The target was a heavy metal-binding domain-containing protein from Desulfovibrionaceae.

Target sequence: MLSLLKKPEQETRMPDKIQSAKDLFTSGQFPVVTTKEMPGKNVKRIIGLAAFRGYDMEQAFYGMITRALSNGANAIIGYRENVAFHPDGSKYISCYGTAVRQIEVKA

Starting minibinder sequence: GSLEEALKIVEELVENPKEVPELKEEIEEIKEIVKEKSDDLYLIERLYDIEDAIEEYEENGIKLDYSEVKELLKEIRERLKKEVQ

Computed backbone of the complex, before any changes:
């Protein structure tokens, strides 16, 4: 049986990791930049590709950050996004970049 | 491993400073548990901050700031306490 308010729980919860990633990004603790470097920072280690595909930007973007953070990144450089459409008109969004561990430039 | 086990290790590290080889091993153990069992990405990031400090000591001879490591461990402890209880 479907109620008139049929949007019950299936679209309701964001994963707790997604919210944690969002908090880190919005507080400035996890930068995501389109450039290959950031002023005042040196790349200590390249972690690798961070990528996530979702139906909306929030899922794709913070999913990407979650994967980067889980592997020890503290930033993403070279960020890009791609929006494409399936033949039926539905869309998907890919967010990706290079996950890195970077440190402050000393001196 | 469990988050309760990770908390126990963190509490021991706060109370009993360890030399870098043993500290490094225990941080890795905590990190693997947290990556599997916790949704709090702040915990993971702080654990990597401690690893960065260890690596600076090992690679560049920069003295490990044990009071800073202890403060990071205290933050981790408090967050783990909330998740366990």
């Amino acid at each position: 049986m479907l109620s008139l308010l049929k949007k019950p729980e299936q679209e309701t919860r964001m994963p707790d990791k997604i919210q944690s990633a969002k908090d880190l990004f919005t507080s400035g603790q996890f930068p995501v930049v389109t450039t290959k470097e950031m002023p005042g920072k040196n790349v200590k280690r390249i972690i690798g590709l961070a990528a996530f595909r979702g139906y909306d930007m929030e899922q794709a973007f913070y999913g990407m950050i979650t994967r980067a953070l889980s592997n020890g990144a503290n930033a993403i450089i070279g960020y890009r996004e791609n929006v494409a459409f399936h033949p039926d008109g539905s869309k998907y969004i890919s967010c990706y970049g290079t996950a890195v561990r970077q440190i402050e430039v000393k001196a | 491993g469990s988050l309760e086990e990770a908390l126990k290790i963190v509490e021991e590290l706060v109370e009993n400073p360890k030399e870098v080889p043993e500290l490094k091993e225990e941080i890795e153990e905590i990190k693997e548990i947290v990556k599997e069992k916790s949704d709090d990405l702040y915990l993971i990031e702080r654990l990597y901050d401690i690893e960065d400090a260890i690596e600076e000591y090992e690679e560049n001879g920069i003295k490990l700031d044990y009071s800073e490591v202890k403060e990071l461990l205290k933050e981790i402890r408090e967050r783990l306490k909330k998740e366990v209880q």

All structures and binding effects described here were computed, not measured.

The first mutant carried K37G in helix 2 of the binder, where the lysine had no stable contact with the target. The substitution was expected to leave binding essentially unchanged, and the starting design was kept. Glycine made no stable contact either, suggesting that the lysine side chain contributed little.

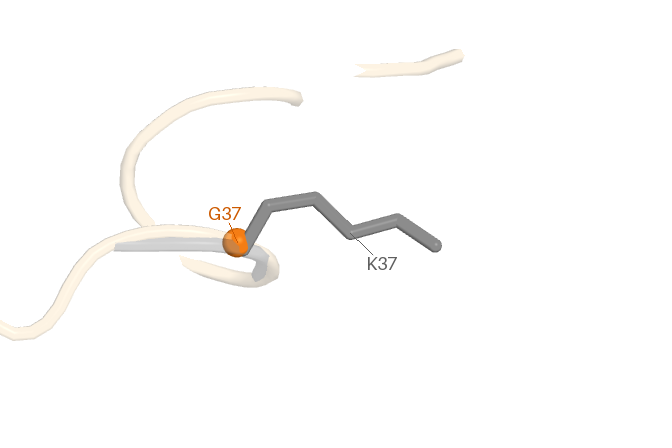
K37G, with the old binder laid onto the new pose, the old side chain in gray and the new residue in orange; target residues, blue in the close-ups, are too distant to be drawn here. Each close-up shows one of several predicted models, with close polar atoms joined by dashes; only those that persist from model to model count as bonds in the text.

L41A shortened a leucine in binder helix 3 that packed against target K17, S20, A21, T66 and L69 and formed a backbone hydrogen bond to S20. This was expected to hurt binding severely, and the mutant was discarded. No reliable bound arrangement was obtained. Alanine retains the backbone but cannot reach as far, so the likely cause was the loss of nonpolar packing against the target's helices.

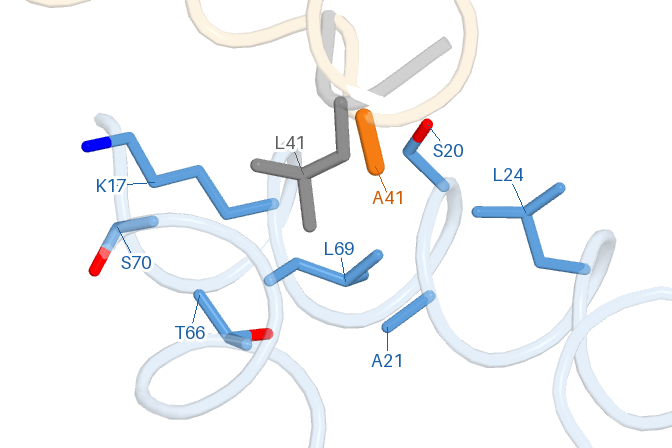
L41A, shown with target K17, S20, A21, L24, T66, L69 and S70.

Also in helix 3, I44L replaced an isoleucine that only grazed target L69. The substitution was expected to help, and this mutant became the best design so far. The leucine lightly touched target L69 and S70, while binder Y48 gained hydrogen bonds to the backbone of target S70 and G72. The benefit may have been indirect, with leucine, which suits a helix better than β-branched isoleucine, helping to position Y48 one turn away.

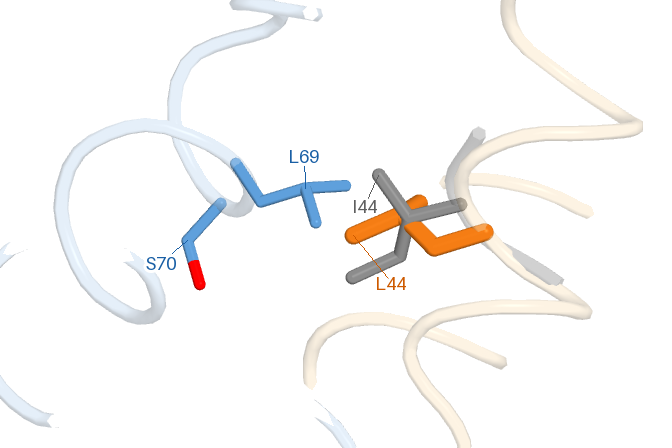
I44L, shown with target L69 and S70.

The next mutant combined L41G and R46L in helix 3. Binder L41 packed against target S20, A21, T66 and L69 and had a backbone hydrogen bond to S20, whereas R46 only brushed target Q29. Together, the substitutions were expected to hurt greatly, and neither was retained. The complex could not be modelled with confidence. Glycine removes the side chain and tends to destabilize helices, so L41G was a plausible cause in light of L41A, although this mutant did not separate the two changes.

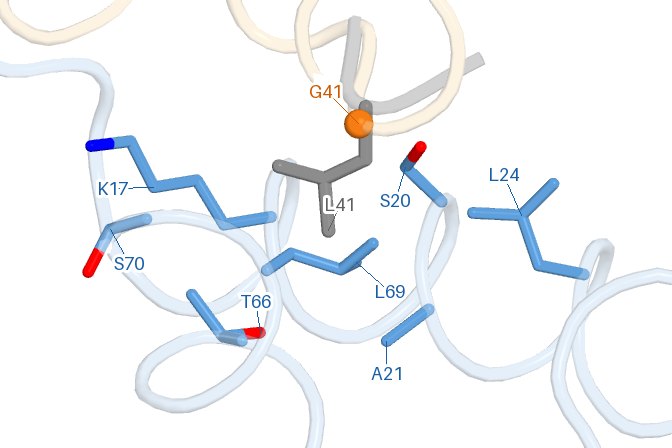
L41G, shown with target K17, S20, A21, L24, T66, L69 and S70.

L64I altered a binder loop residue with no persistent target contact. No appreciable effect on binding was expected, so the I44L design remained the best so far. Isoleucine likewise stayed clear of the target, and exchanging similar nonpolar residues away from the interface probably disturbed little.

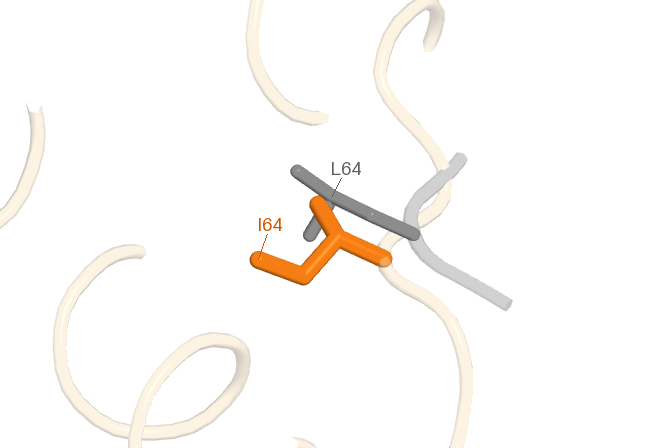
L64I, with no target residue near enough to be drawn.

K37D reversed the charge of the helix 2 lysine, which in the best design so far made slight contact with target R13. It was expected to hurt and was not kept. Aspartate also touched R13 only lightly, but the binder shifted on the target. Binder D39 gained a salt bridge to target K17, and binder Y42 and E45 gained packing against target D23 and L24, respectively. Meanwhile, D39 stopped packing on target D16, and binder L41 lost its packing and backbone hydrogen bond with target S20. Since glycine had been tolerated at position 37, the penalty probably came from introducing aspartate and the accompanying shift, more than from removing lysine.

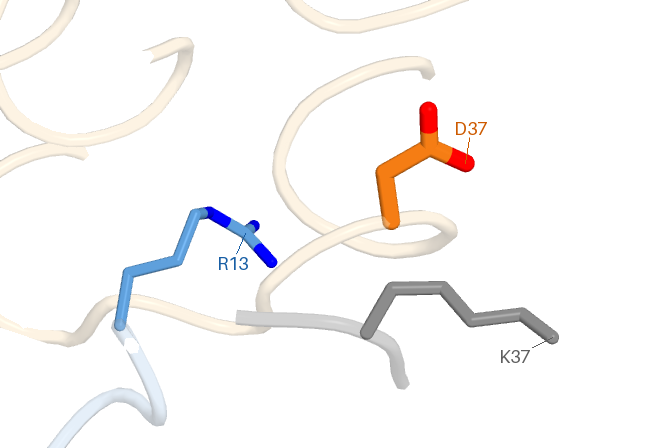
K37D, shown with target R13.

In the loop before binder helix 3, D40S replaced an aspartate that had marginal contact with target S20. The mutant was set aside because the change was expected to hurt substantially. Serine touched S20 just as lightly. Elsewhere, binder R46 gained a hydrogen bond to target Q29, but binder Y48 lost its bond to the backbone of target G72, and binder E55 lost a salt bridge to target R45. The local contacts did not explain so large an effect. Aspartate may have stabilized the start of helix 3, although serine can often do the same.

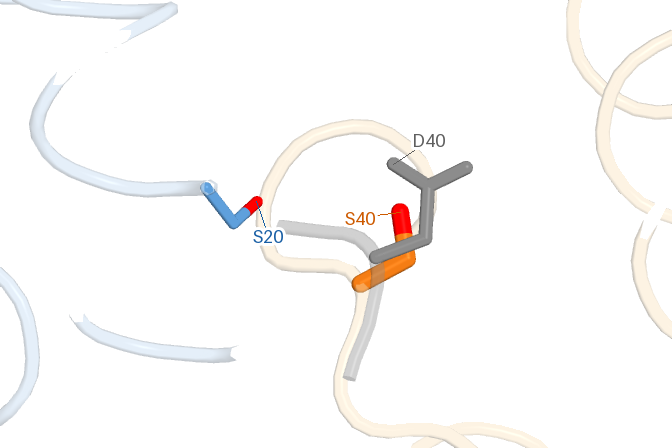
D40S, shown with target S20.

Y48F removed the hydroxyl from a helix 3 tyrosine that hydrogen-bonded to the backbone of target S70 and G72 and packed against G72 and R101. Binding was expected to stay about the same, and tyrosine was retained. Phenylalanine kept only the packing on G72. The ring therefore appeared to matter more than the hydroxyl, which also cast doubt on those hydrogen bonds as the explanation for the I44L gain.

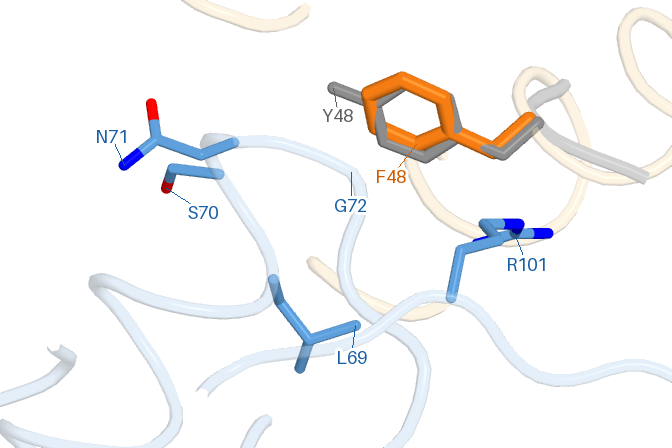
Y48F, shown with target L69, S70, N71, G72 and R101.

E45L placed a nonpolar side chain in helix 3 where a glutamate had formed a salt bridge with target R101. It was expected to help considerably and was carried forward with I44L as the best design so far. The leucine packed against target L69 and N74. Binder R46 gained a hydrogen bond to target Q29, while binder Y48 lost its bond to the backbone of target G72 and its packing on R101. Covering L69 with a hydrophobic group probably outweighed the lost salt bridge, particularly as other binder carboxylates lay near R101.

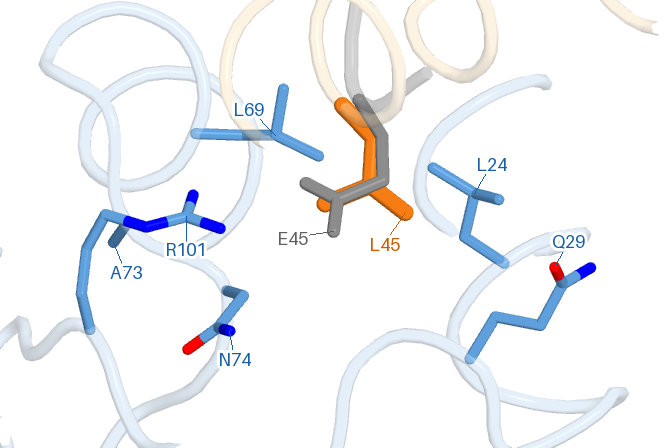
E45L, shown with target L24, Q29, L69, A73, N74 and R101.

D49S and E56Q together neutralized two acidic residues of helix 3, which formed salt bridges with target R101 and K44, respectively. The pair was expected to hurt markedly and was dropped. The mutant yielded no dependable model of the complex. Weaker attraction to the basic residues on the target's strands was a reasonable explanation, but the effect could not be assigned to either substitution alone.

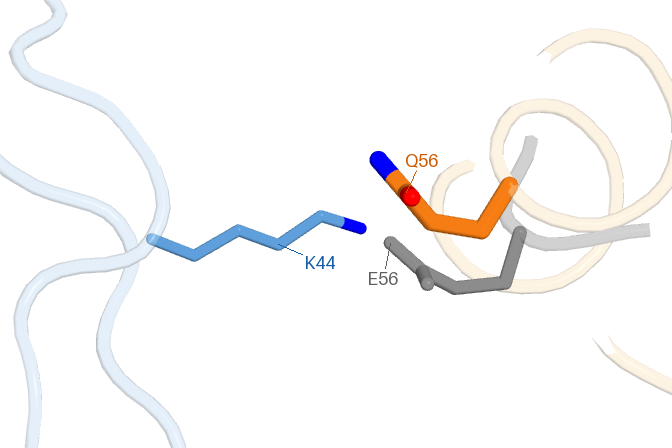
E56Q, with the mutant laid onto the earlier design's pose and target K44 drawn.

Another double mutant paired Y42H in helix 3 with E68K in helix 4. Binder Y42 packed against target L24, and E68 had no lasting contact with the target. This combination was expected to help, so both substitutions joined I44L and E45L in the best design so far. Histidine kept the packing on L24 and added a hydrogen bond to target S20, while K68 remained off the interface. Binder Y48 gained packing on target L69 and R101, and exchanged its hydrogen bond to the S70 backbone for one to the L69 backbone. Binder S38 lost a backbone hydrogen bond to target R13, and binder D49 lost its salt bridge to R101. A compact, polar ring may have suited the site between S20 and L24, but an effect of E68K on the binder's fold or charge could not be excluded.

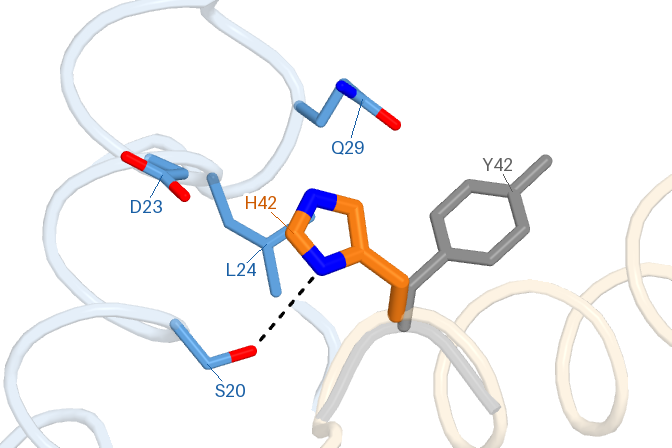
Y42H, shown with target S20, D23, L24 and Q29.

E51Q removed the charge from a helix 3 glutamate that formed a salt bridge with target R101. It was expected neither to help nor to hurt noticeably, and was not adopted. Glutamine made no stable target contact, but binder D49 regained its salt bridge to R101. Binder Y48 gave up its contacts with target L69 and bonded to the S70 backbone again, and binder L45 lost its packing on target Q29. Neighboring carboxylates thus seemed able to stand in for one another at R101.

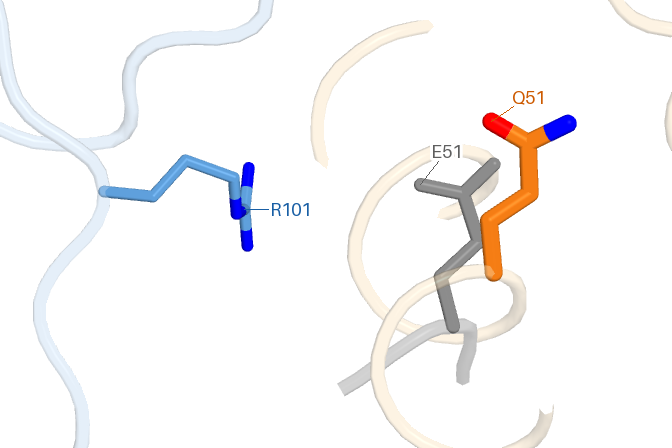
E51Q, shown with target R101.

L45I changed the branching of the helix 3 leucine, which by then packed against target L24, Q29, L69 and N74. The expected effect was negligible, and leucine stayed. Isoleucine packed only against L69 and N74, and binder H42 lost its hydrogen bond to target S20. Nonpolar contact with L69 and N74, common to both side chains, was probably the main requirement at this position.

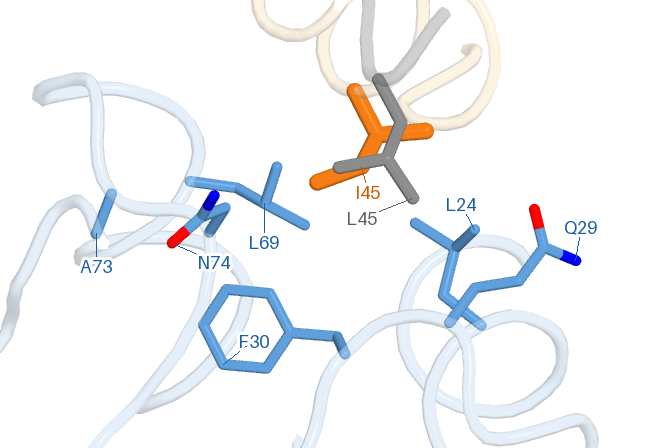
L45I, shown with target L24, Q29, F30, L69, A73 and N74.

Y48R introduced a positive charge in place of the helix 3 tyrosine, which now hydrogen-bonded to the backbone of target L69 and G72 and packed against L69, G72, A73 and R101. This substitution was expected to hurt badly and was rejected. Arginine still packed against G72 and R101, but its charge lay close to that of R101. Binder E51 lost its salt bridge to R101, and binder D52 no longer packed against it. Given that phenylalanine had been tolerated, charge repulsion and loss of the ring were likelier causes than the missing hydrogen bonds.

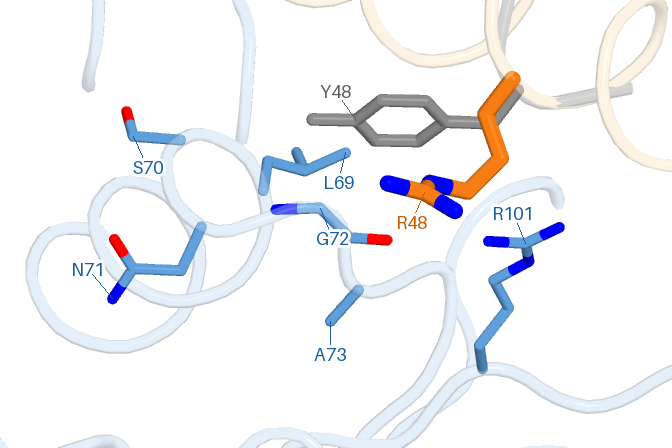
Y48R, shown with target L69, S70, N71, G72, A73 and R101.

R46L was next made on its own, replacing a helix 3 arginine that hydrogen-bonded to target Q29. Little change in binding was expected, and the best design so far was kept. Leucine had no stable target contact, and binder H42 moved its hydrogen bond from target S20 to Q29. The arginine's bond appeared replaceable. This also pointed to L41G as the main problem in the earlier double mutant, although that had been built on a different background.

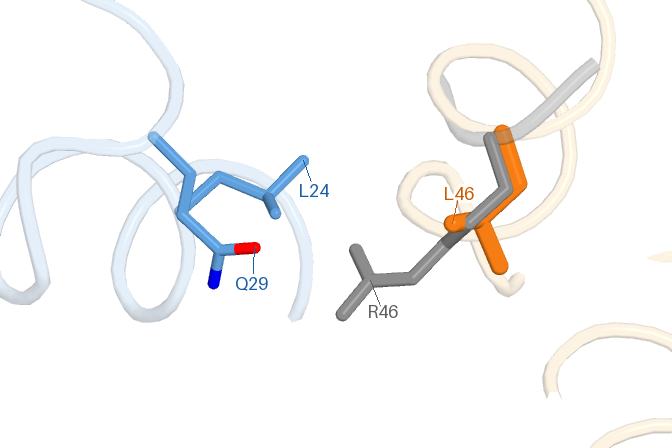
R46L, shown with target L24 and Q29.

In binder helix 2, K35Y replaced a lysine that just reached target S70. The mutant was expected to bind about as well as the best design so far and did not replace it. Tyrosine packed against S70, but added contact with a small polar residue at the edge of the interface apparently offered little.

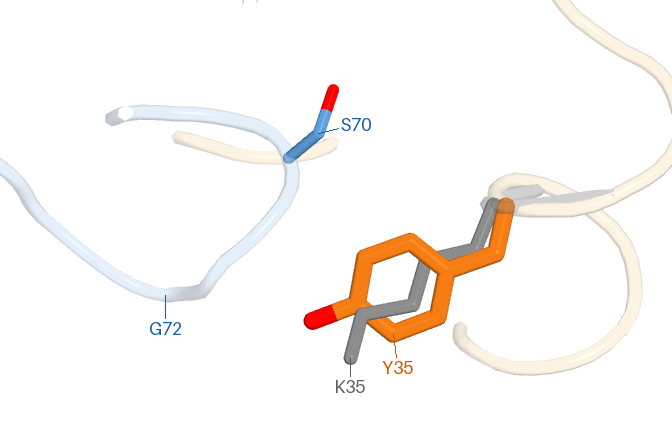
K35Y, shown with target S70 and G72.

K35P exchanged the same lysine, with its slight contact to target S70, for proline. This too was expected to make little difference and was not carried forward. Proline grazed target K17, and binder H42 lost its hydrogen bond to target S20. Although proline often disrupts helices, position 35 lies near the end of helix 2, where a distortion may have been easier to absorb.

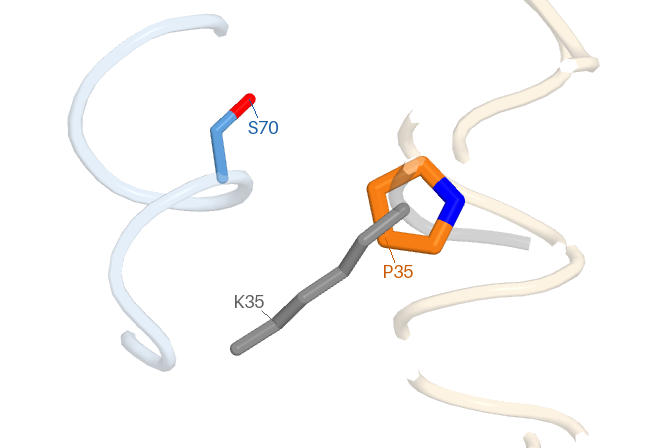
K35P, shown with target S70.

The best design overall carried Y42H, I44L, E45L and E68K. It was predicted to bind far better than the starting design, and its interface was modelled with confidence.

Final sequence: GSLEEALKIVEELVENPKEVPELKEEIEEIKEIVKEKSDDLHLLLRLYDIEDAIEEYEENGIKLDYSKVKELLKEIRERLKKEVQ

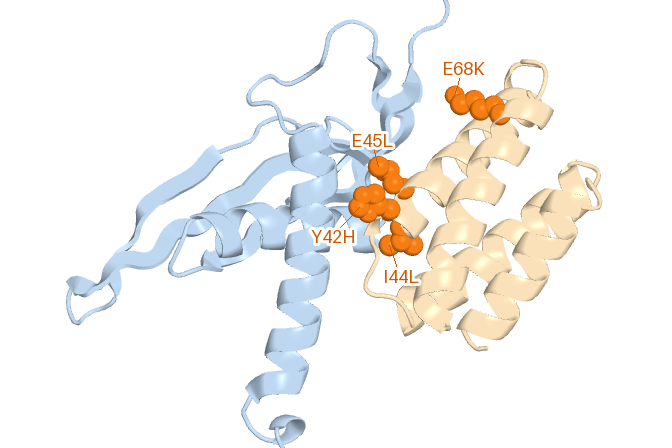
The final complex, with the target in pale blue, the binder in pale orange and the side chains that differ from the starting design as orange spheres.

Overall, the predictions favored a binder helix with nonpolar residues facing the target's helices and acidic residues facing its basic strands. Binder position 41 needed a substantial hydrophobic side chain, here leucine, against target S20, A21, T66 and L69. Position 45 favored leucine or isoleucine over glutamate against target L69 and N74, and position 48 favored an aromatic ring by target G72, with the hydroxyl optional. Leucine was preferred to isoleucine at position 44. Histidine fitted position 42 beside target S20 and L24, although its benefit was seen only together with E68K and its hydrogen bond to S20 appeared dispensable. Farther along the helix, binder E51 and D52 paired with target R101, and binder E55 and E56 with target K44; the charge at position 51 could be spared.

The predictions argued against shrinking binder L41, placing a positive charge at position 48 beside target R101, neutralizing binder D49 and E56 together, replacing binder D40 with serine, or introducing aspartate at position 37. Binder positions 35, 46 and 64 tolerated the single substitutions tried, with no predicted gain.